# Mutations at a nanobody interface with UPF0102 protein GX955_03260

The starting design was a 113-residue nanobody modelled against UPF0102 protein GX955_03260 from Treponema sp., or possibly one domain of it. Every structure, gain, loss and neutral effect described here was computed, not measured.

Target sequence: MQKLKSTPLSTSEKGKKGEERAVRYLVEKNYEILEQNWRTRKGEIDIIAKQDECIIFVEVKTIPKGNIDTLSRLLDKQKQEKILKTAKYYLENNRQYSNYYIRFDVLVMGLASLEEVYHIENAFLE

Starting nanobody: DVQLVESGGGLVQPGGSLRLSCAASESRFYLRAFAWYRQGPGEQRELVAVINGDGQILYADSVKGRFTISRDNAKNMVYLLMSNLRPEDTAVYYCNRLFGSPWGQGTQVTVSS

Structure prediction before any mutation:
Amino acid sequence: MQKLKSTPLSTSEKGKKGEERAVRYLVEKNYEILEQNWRTRKGEIDIIAKQDECIIFVEVKTIPKGNIDTLSRLLDKQKQEKILKTAKYYLENNRQYSNYYIRFDVLVMGLASLEEVYHIENAFLE
Amino acid sequence: DVQLVESGGGLVQPGGSLRLSCAASESRFYLRAFAWYRQGPGEQRELVAVINGDGQILYADSVKGRFTISRDNAKNMVYLLMSNLRPEDTAVYYCNRLFGSPWGQGTQVTVSS
Repeated sequence: MQKLKSTPLSTSEKGKKGEERAVRYLVEKNYEILEQNWRTRKGEIDIIAKQDECIIFVEVKTIPKGNIDTLSRLLDKQKQEKILKTAKYYLENNRQYSNYYIRFDVLVMGLASLEEVYHIENAFLE
Repeated sequence: DVQLVESGGGLVQPGGSLRLSCAASESRFYLRAFAWYRQGPGEQRELVAVINGDGQILYADSVKGRFTISRDNAKNMVYLLMSNLRPEDTAVYYCNRLFGSPWGQGTQVTVSS
């Protein structure tokens, strides 16, 4: 008996498509994209964007459709602290933004479809 | 600091309704996503409903069609209207920011004949 091949996108492929959609979403909302996948020894930030006098550090998460139970666990304290340290490092190397407001957002992709974006503005504090 | 105060719990018969309230002391309330959680006896706290700053709403499957989350940005309030309550809805209900701490005292909901 031959098994029909059902090959959903891998976690890596879903993540990449989710990040591509997230960038499009932010551009559609008139954000300026400063960096994508900004990596340092201290950590990584998926998207760094700017709107008005605010720098927004964005975490992109692609999750299975209808899986609300994972939302509250997407960003634990250790991850938040790592993002904060990485963001501080970015700002130290981009002094032109030293007087900007700072915001941390989460974009959740894939709840209904890969095109649907659930935007959590100001997701955690400085 | 953000403080969240839950109220409106009580004892109700199966099939009944309750409206929970959450008062938030936060100056940028309109931007932030808020959630209701519940914790039943001997269980872990679970996410029940989320409403973000844009008003987009997500529900746990177990409450979909029975519970309604809402917000009032003018009053800095979040609500949970619970209808057609069942004994398994018995829990302490908590309101919080989606990634927030600390937790408030919660409000007890008991569904019992």

Numbering is sequential along each chain and follows no antibody scheme. The binder's CDR2 lay against a target strand, where N52 and Q56 hydrogen-bonded to Y118. In CDR3, L98 and F99 met a hydrophobic patch including target L71, L75 and I120. Framework residues Y37 and L47 rested on a target helix, and R32 of CDR1 reached target N122.

Each mutant was made from the running best, which changed only where stated. All mutations were in the binder.

## 1. Positions 52 and 58

With N to D at position 52 and L to F at position 58, the binder's predicted hold loosened greatly. In CDR2, N52 had hydrogen-bonded to target Y118 and H119, while L58 had lain against target I68, L111 and Y118. Aspartate lacks asparagine's side-chain donor and phenylalanine needs more room, but the mutant could not be placed reliably, leaving the cause open.

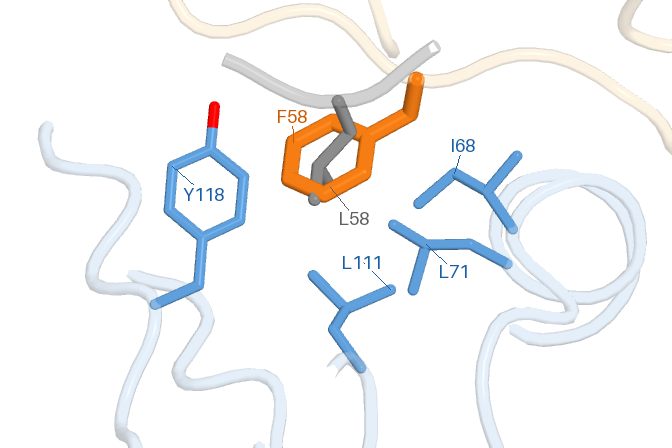
L to F at position 58 near target I68, L111 and Y118, with the old side chain gray, the new one orange and target residues blue. Each close-up shows one of several predicted models, with close polar atoms joined by dashes; only those that persist from model to model count as bonds in the text.

## 2. Positions 31 and 32

For L to I at position 31 and R to L at position 32, the binding outlook was likely positive. In CDR1, I31 settled against target N122, whereas L31 had only brushed target E121. L32 gave up arginine's hydrogen bond to the N122 backbone, and binder D54 lost a salt bridge to target K29. This loop may prefer compact nonpolar neighbours, although the contacts explained little. The mutant became the running best.

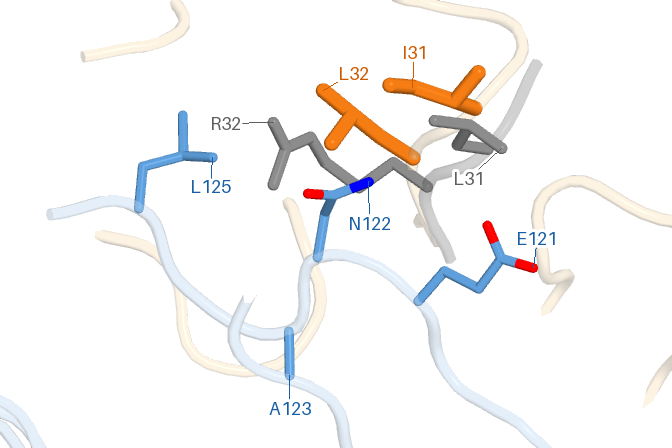
L to I at position 31 and R to L at position 32 beside target E121, N122 and L125.

## 3. Positions 31, 52 and 97

In this binder, I to T at position 31, N to V at position 52 and R to Y at position 97 sharply reduced predicted binding. T31 only grazed target N122, and Y97 in CDR3 lost arginine's faint contacts. V52 lay against target Y118 and I120 without asparagine's hydrogen bonds, and binder Q56 lost its bond to Y118 too. Disruption along this strand was a plausible cause.

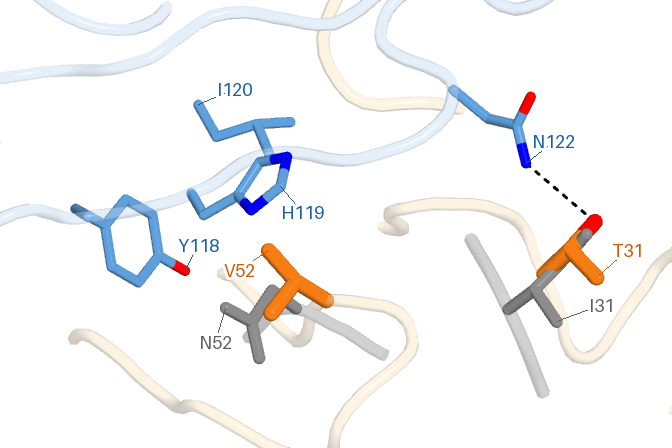
N to V at position 52 and I to T at position 31 with target Y118, H119 and N122.

## 4. Positions 98 and 99

With L to I at position 98 and F to I at position 99 in place, the binder was predicted to fall far short of the running best. I98 preserved the contact with target I120. I99 kept target L75 and A123 and touched Q80 and F124, but lost L71, L74, V106 and the backbone hydrogen bond to Q80. Isoleucine seemed too small to span this patch.

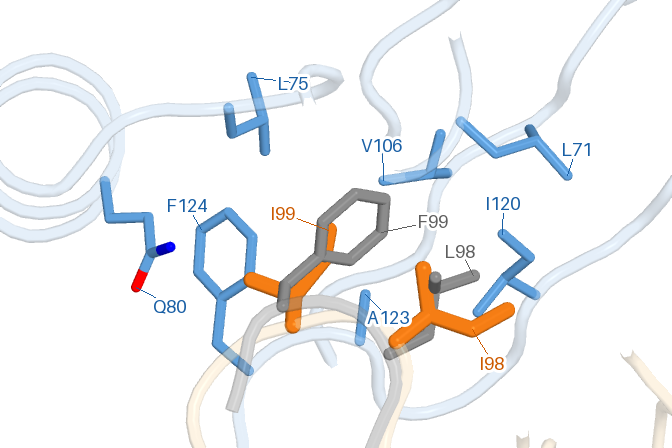
L to I at position 98 and F to I at position 99 among target L71, L75, V106 and I120.

## 5. Positions 33 and 59

The form with A to V at position 33 and Y to L at position 59 was predicted to grip less tightly. V33 in CDR1 made fuller contact with target I120 than alanine had, while position 59 in CDR2 still only skimmed target I68. These contacts did not account for the decline.

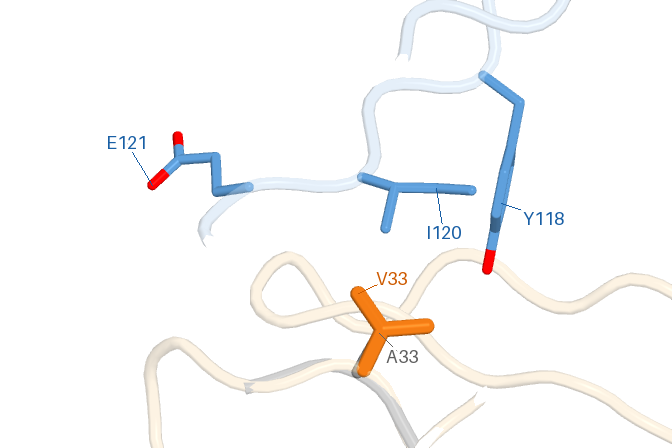
A to V at position 33 near target Y118 and I120.

## 6. Positions 31, 57 and 99

If tested, I to V at position 31, I to W at position 57 and F to I at position 99 would be expected to come out far behind the running best. V31 drew back from target N122, and W57, despite its size, remained marginal to target Y118. I99 retained only target L75 and A123, again suggesting a need for a larger side chain.

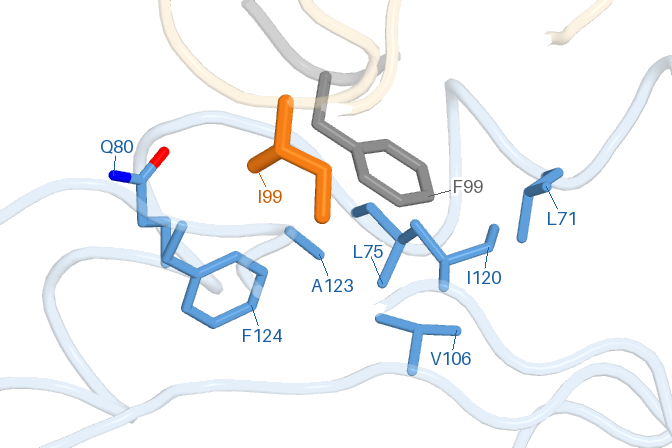
F to I at position 99 among target L71, L75, V106 and A123.

## 7. Positions 52, 58 and 98

With N to Q at position 52, L to F at position 58 and L to Y at position 98, the modelled hold loosened markedly. Q52 still hydrogen-bonded to target Y118 but no longer to H119, and F58 kept only target I68. Y98 added contacts with target I68 and L71, including a hydrogen bond to the I68 backbone. Binder V50 and Q56 also lost interactions with Y118, so the larger side chains may have displaced CDR2.

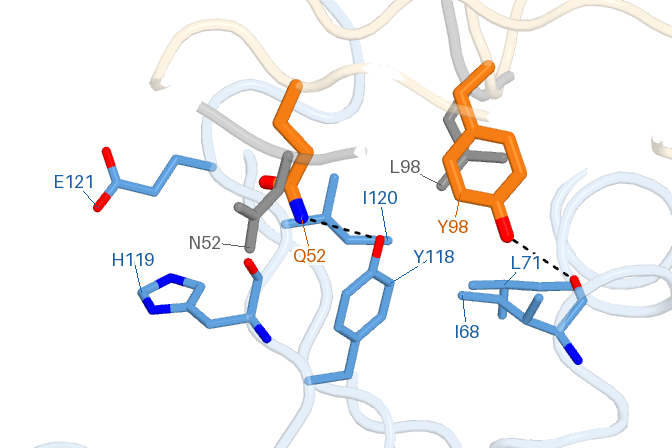
L to Y at position 98 and N to Q at position 52 with target I68, Y118 and H119.

## 8. Positions 58 and 97

The computed binding outlook for L to F at position 58 and R to Y at position 97 was strongly negative. F58 met target I68, L111 and Y118 just as leucine had, while Y97 lost light contacts with target A123, F124 and L125. So small a change left the result unexplained. Both mutations had appeared in earlier mutants with large predicted losses, but never alone.

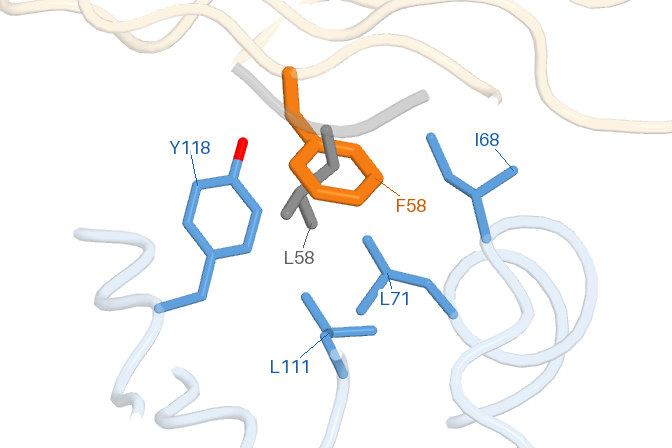
L to F at position 58 against target I68, L111 and Y118.

## 9. Positions 32, 97 and 98

Together, L to M at position 32, R to F at position 97 and L to V at position 98 reduced predicted binding. M32 gained fuller contact with target N122, F97 reached target L125, and V98 stayed on target I120. Further contacts formed elsewhere, including the salt bridge to target K29, but binder N52 lost its backbone hydrogen bond to Y118. That bond may have mattered more than the additions.

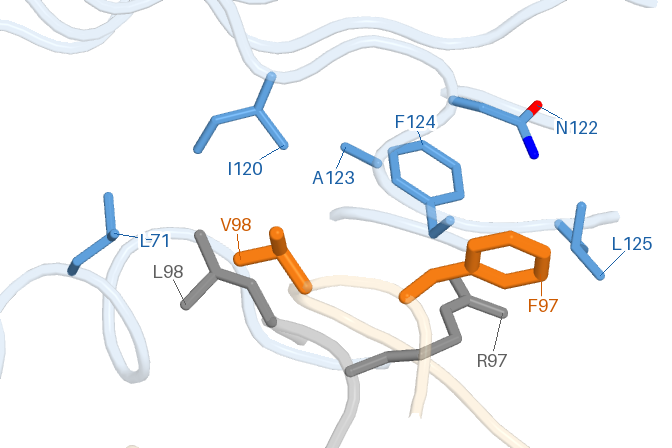
R to F at position 97 and L to V at position 98 near target I120 and L125.

## 10. Positions 51 and 97

With I to L at position 51 and R to H at position 97, the modelled binder appeared to underperform the running best. L51 in CDR2 lost a glancing contact with target Y118, and H97 lost those with target A123, F124 and L125. Such weak contacts offered little explanation.

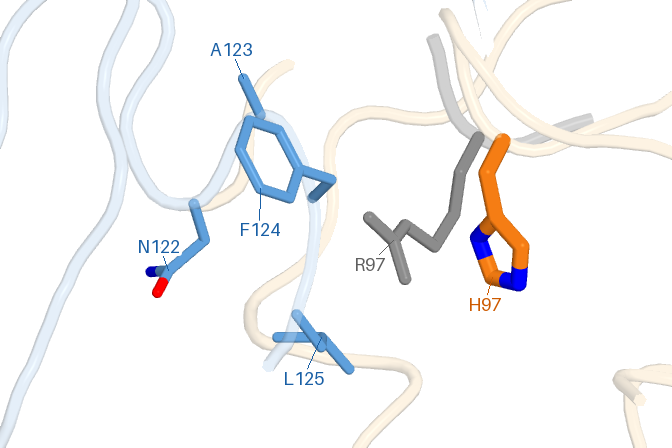
R to H at position 97 near target A123, F124 and L125.

## 11. Positions 57 and 99

The form with I to T at position 57 and F to W at position 99 was predicted to grip more tightly. Position 57 stayed marginal to target Y118. W99 kept phenylalanine's contacts, added target S72 and I120, and hydrogen-bonded to the backbone of target L71. The indole probably suited the site by combining a broad nonpolar face with an NH donor. The mutant became the running best.

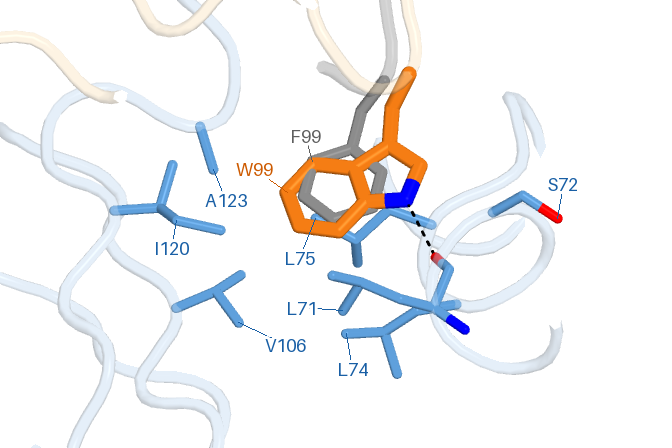
F to W at position 99 among target L71, S72, V106 and I120.

## 12. Positions 54, 56 and 101

If tested, D to R at position 54, Q to N at position 56 and S to E at position 101 would be expected to come out ahead of the running best. D54 had sat near the like-charged target E121, with which R54 now formed a salt bridge. N56 kept the backbone hydrogen bond to target Y118 but no longer lay against it, and position 101 in CDR3 remained free. Replacing repulsion with attraction was the likeliest explanation. All three mutations were carried forward.

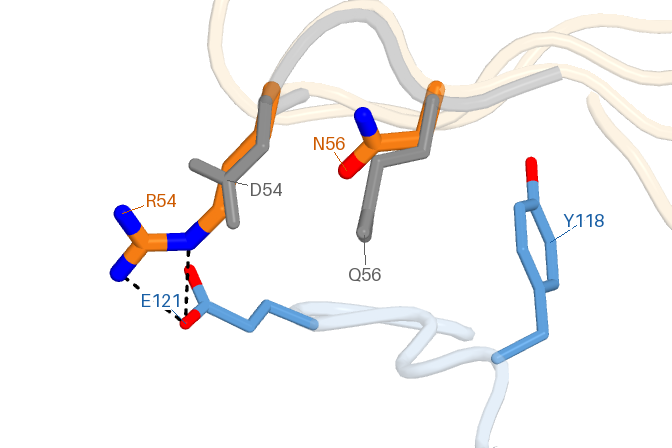
D to R at position 54 and Q to N at position 56 with target E121 and Y118.

## 13. Positions 53, 56 and 57

With G to S at position 53, N to S at position 56 and T to I at position 57, the predicted hold was essentially unchanged. S53 newly brushed target E121, S56 kept the backbone bond to target Y118 while nestling against it, and position 57 stayed peripheral. A bond made through the backbone can plausibly tolerate different side chains.

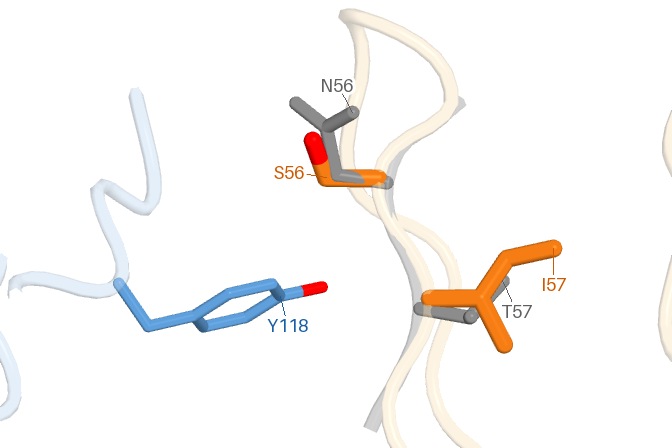
N to S at position 56 and T to I at position 57 beside target Y118.

## 14. Positions 31 and 99

For I to H at position 31 and W to V at position 99, the computed binding outlook was very poor. H31 only grazed target N122. V99 touched just target L75 and Q80, losing tryptophan's hydrogen bonds and its reach to L74, V106, I120 and A123. Like isoleucine, valine probably left the patch underfilled.

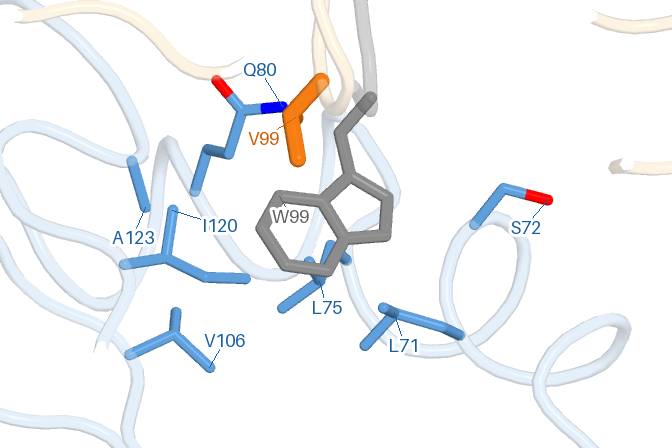
W to V at position 99 among target L71, L75, Q80 and V106.

## 15. Positions 31, 32 and 58

In this binder, I to R at position 31, L to Q at position 32 and L to A at position 58 lowered predicted binding. R31 exchanged contact with target N122 for a salt bridge to E121, but approached the like-charged target R103. Q32 weakened the contact that L32 by then made with target L125, and A58 kept target L111 but lost I68 and Y118. The lost nonpolar contact may have outweighed the salt bridge.

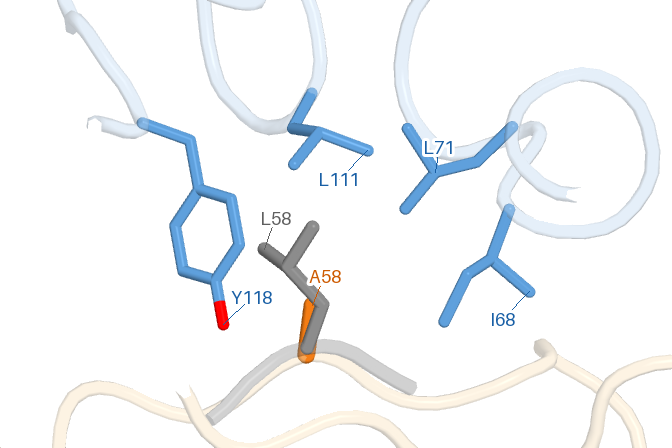
L to A at position 58 near target I68, L111 and Y118.

## 16. Positions 28 and 31

With R to Q at position 28 and I to G at position 31, the binder was predicted to trail the running best. In CDR1, R28 had rested on target L125 and I31 on target N122, and both contacts faded with the shorter replacements. Binder L32 also shifted from L125 to N122, suggesting a less well seated loop.

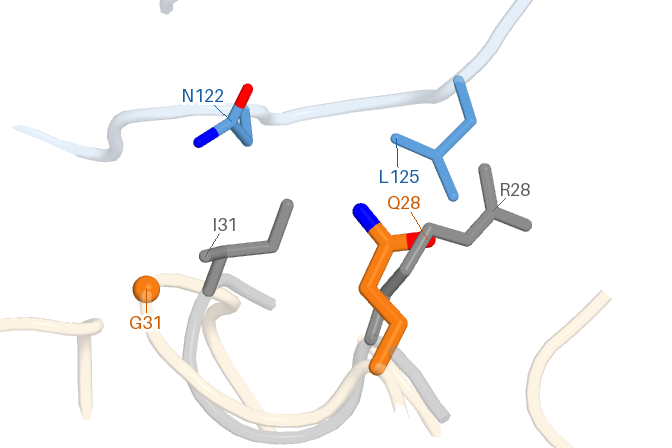
R to Q at position 28 and I to G at position 31 near target L125 and N122.

## 17. Positions 28 and 51

The form with R to Y at position 28 and I to L at position 51 had a weaker predicted grip. Y28 lost target L125, while position 51 remained marginal to target Y118. Arginine's long, flexible chain may reach L125 better than glutamine or tyrosine, although L51 had also featured in an earlier predicted decline.

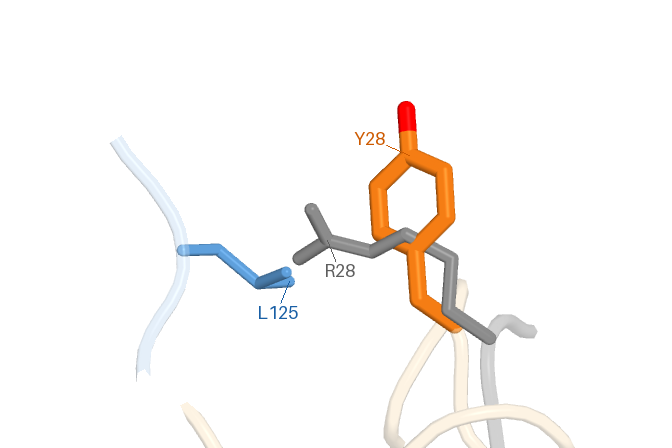
R to Y at position 28 near target L125.

## 18. Positions 30, 53 and 101

If tested, Y to S at position 30, G to S at position 53 and E to D at position 101 would be expected to come out about level with the running best. Positions 30 and 101 had no lasting target contact before or after, and S53 merely brushed target E121. Their peripheral location probably explained the tolerance.

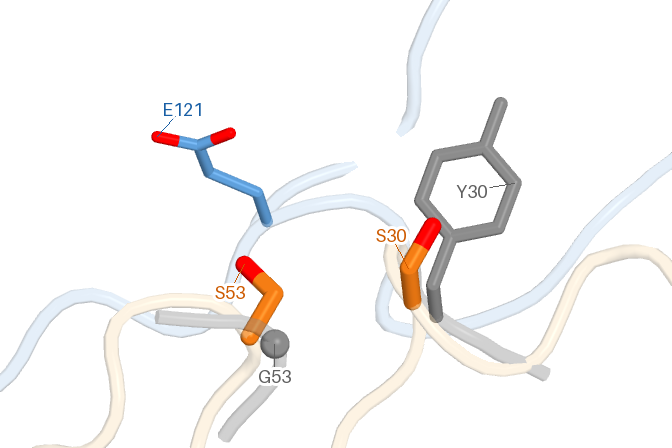
Y to S at position 30 and G to S at position 53, shown with target E121.

## 19. Positions 32 and 57

With L to R at position 32 and T to I at position 57, the predicted hold loosened greatly. R32 regained its hydrogen bond to the target N122 backbone, but both it and binder R28 lost contact with L125, and binder R54 neared the like-charged target K29. Position 57 still only skimmed target Y118. Because I57 had been tolerated in mutant 13, arginine was the likelier cause.

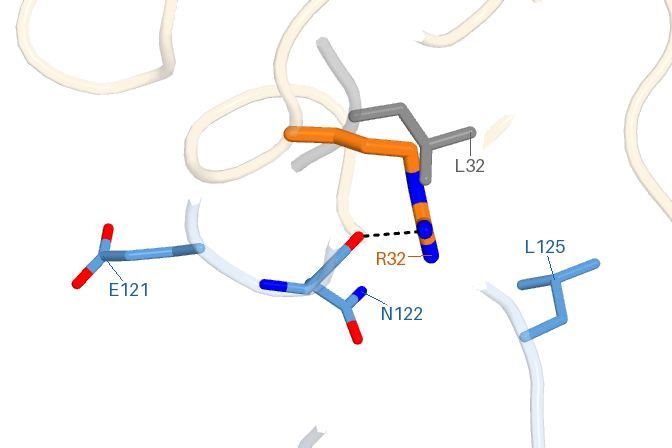
L to R at position 32 near target N122 and L125.

## What the predictions favor

The best design was mutant 12, which carried I31, L32, R54, N56, T57, W99 and E101. Its interface was modelled with confidence, and it was predicted to bind far better than the start.

Final nanobody: DVQLVESGGGLVQPGGSLRLSCAASESRFYILAFAWYRQGPGEQRELVAVINGRGNTLYADSVKGRFTISRDNAKNMVYLLMSNLRPEDTAVYYCNRLWGEPWGQGTQVTVSS

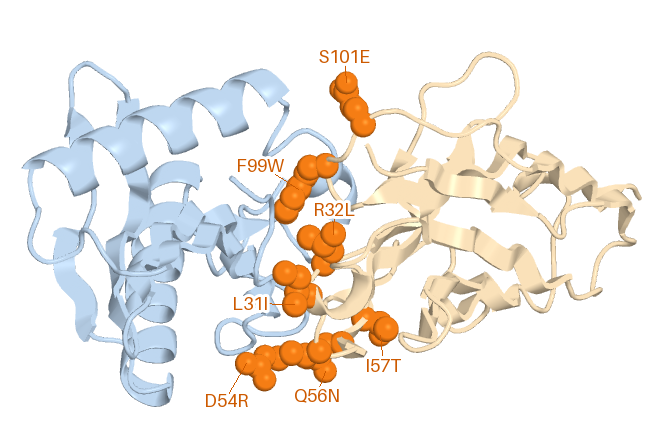
The whole final complex, with the target pale blue, the binder pale orange and the side chains that differ from the start as orange spheres.

Because mutations always came in groups, individual preferences remain inferences. The predictions favor a large aromatic at binder position 99, preferably tryptophan, to cover target L74, L75, V106, I120 and A123 and hydrogen-bond to L71. In CDR2, they favor asparagine at 52 for the Y118 and H119 strand, a preserved backbone bond from 56, a positive charge at 54 facing E121, and leucine at 58 against I68, L111 and Y118. In CDR1, they favor isoleucine at 31 on target N122, with leucine at 32 and arginine at 28 on L125.

They argue against small branched residues at binder position 99, arginine at 32, phenylalanine or alanine at 58, and replacing N52. Every mutant that replaced binder R97 or I51 was also predicted to bind less well, so faint contact with the target did not necessarily make a position safe to change.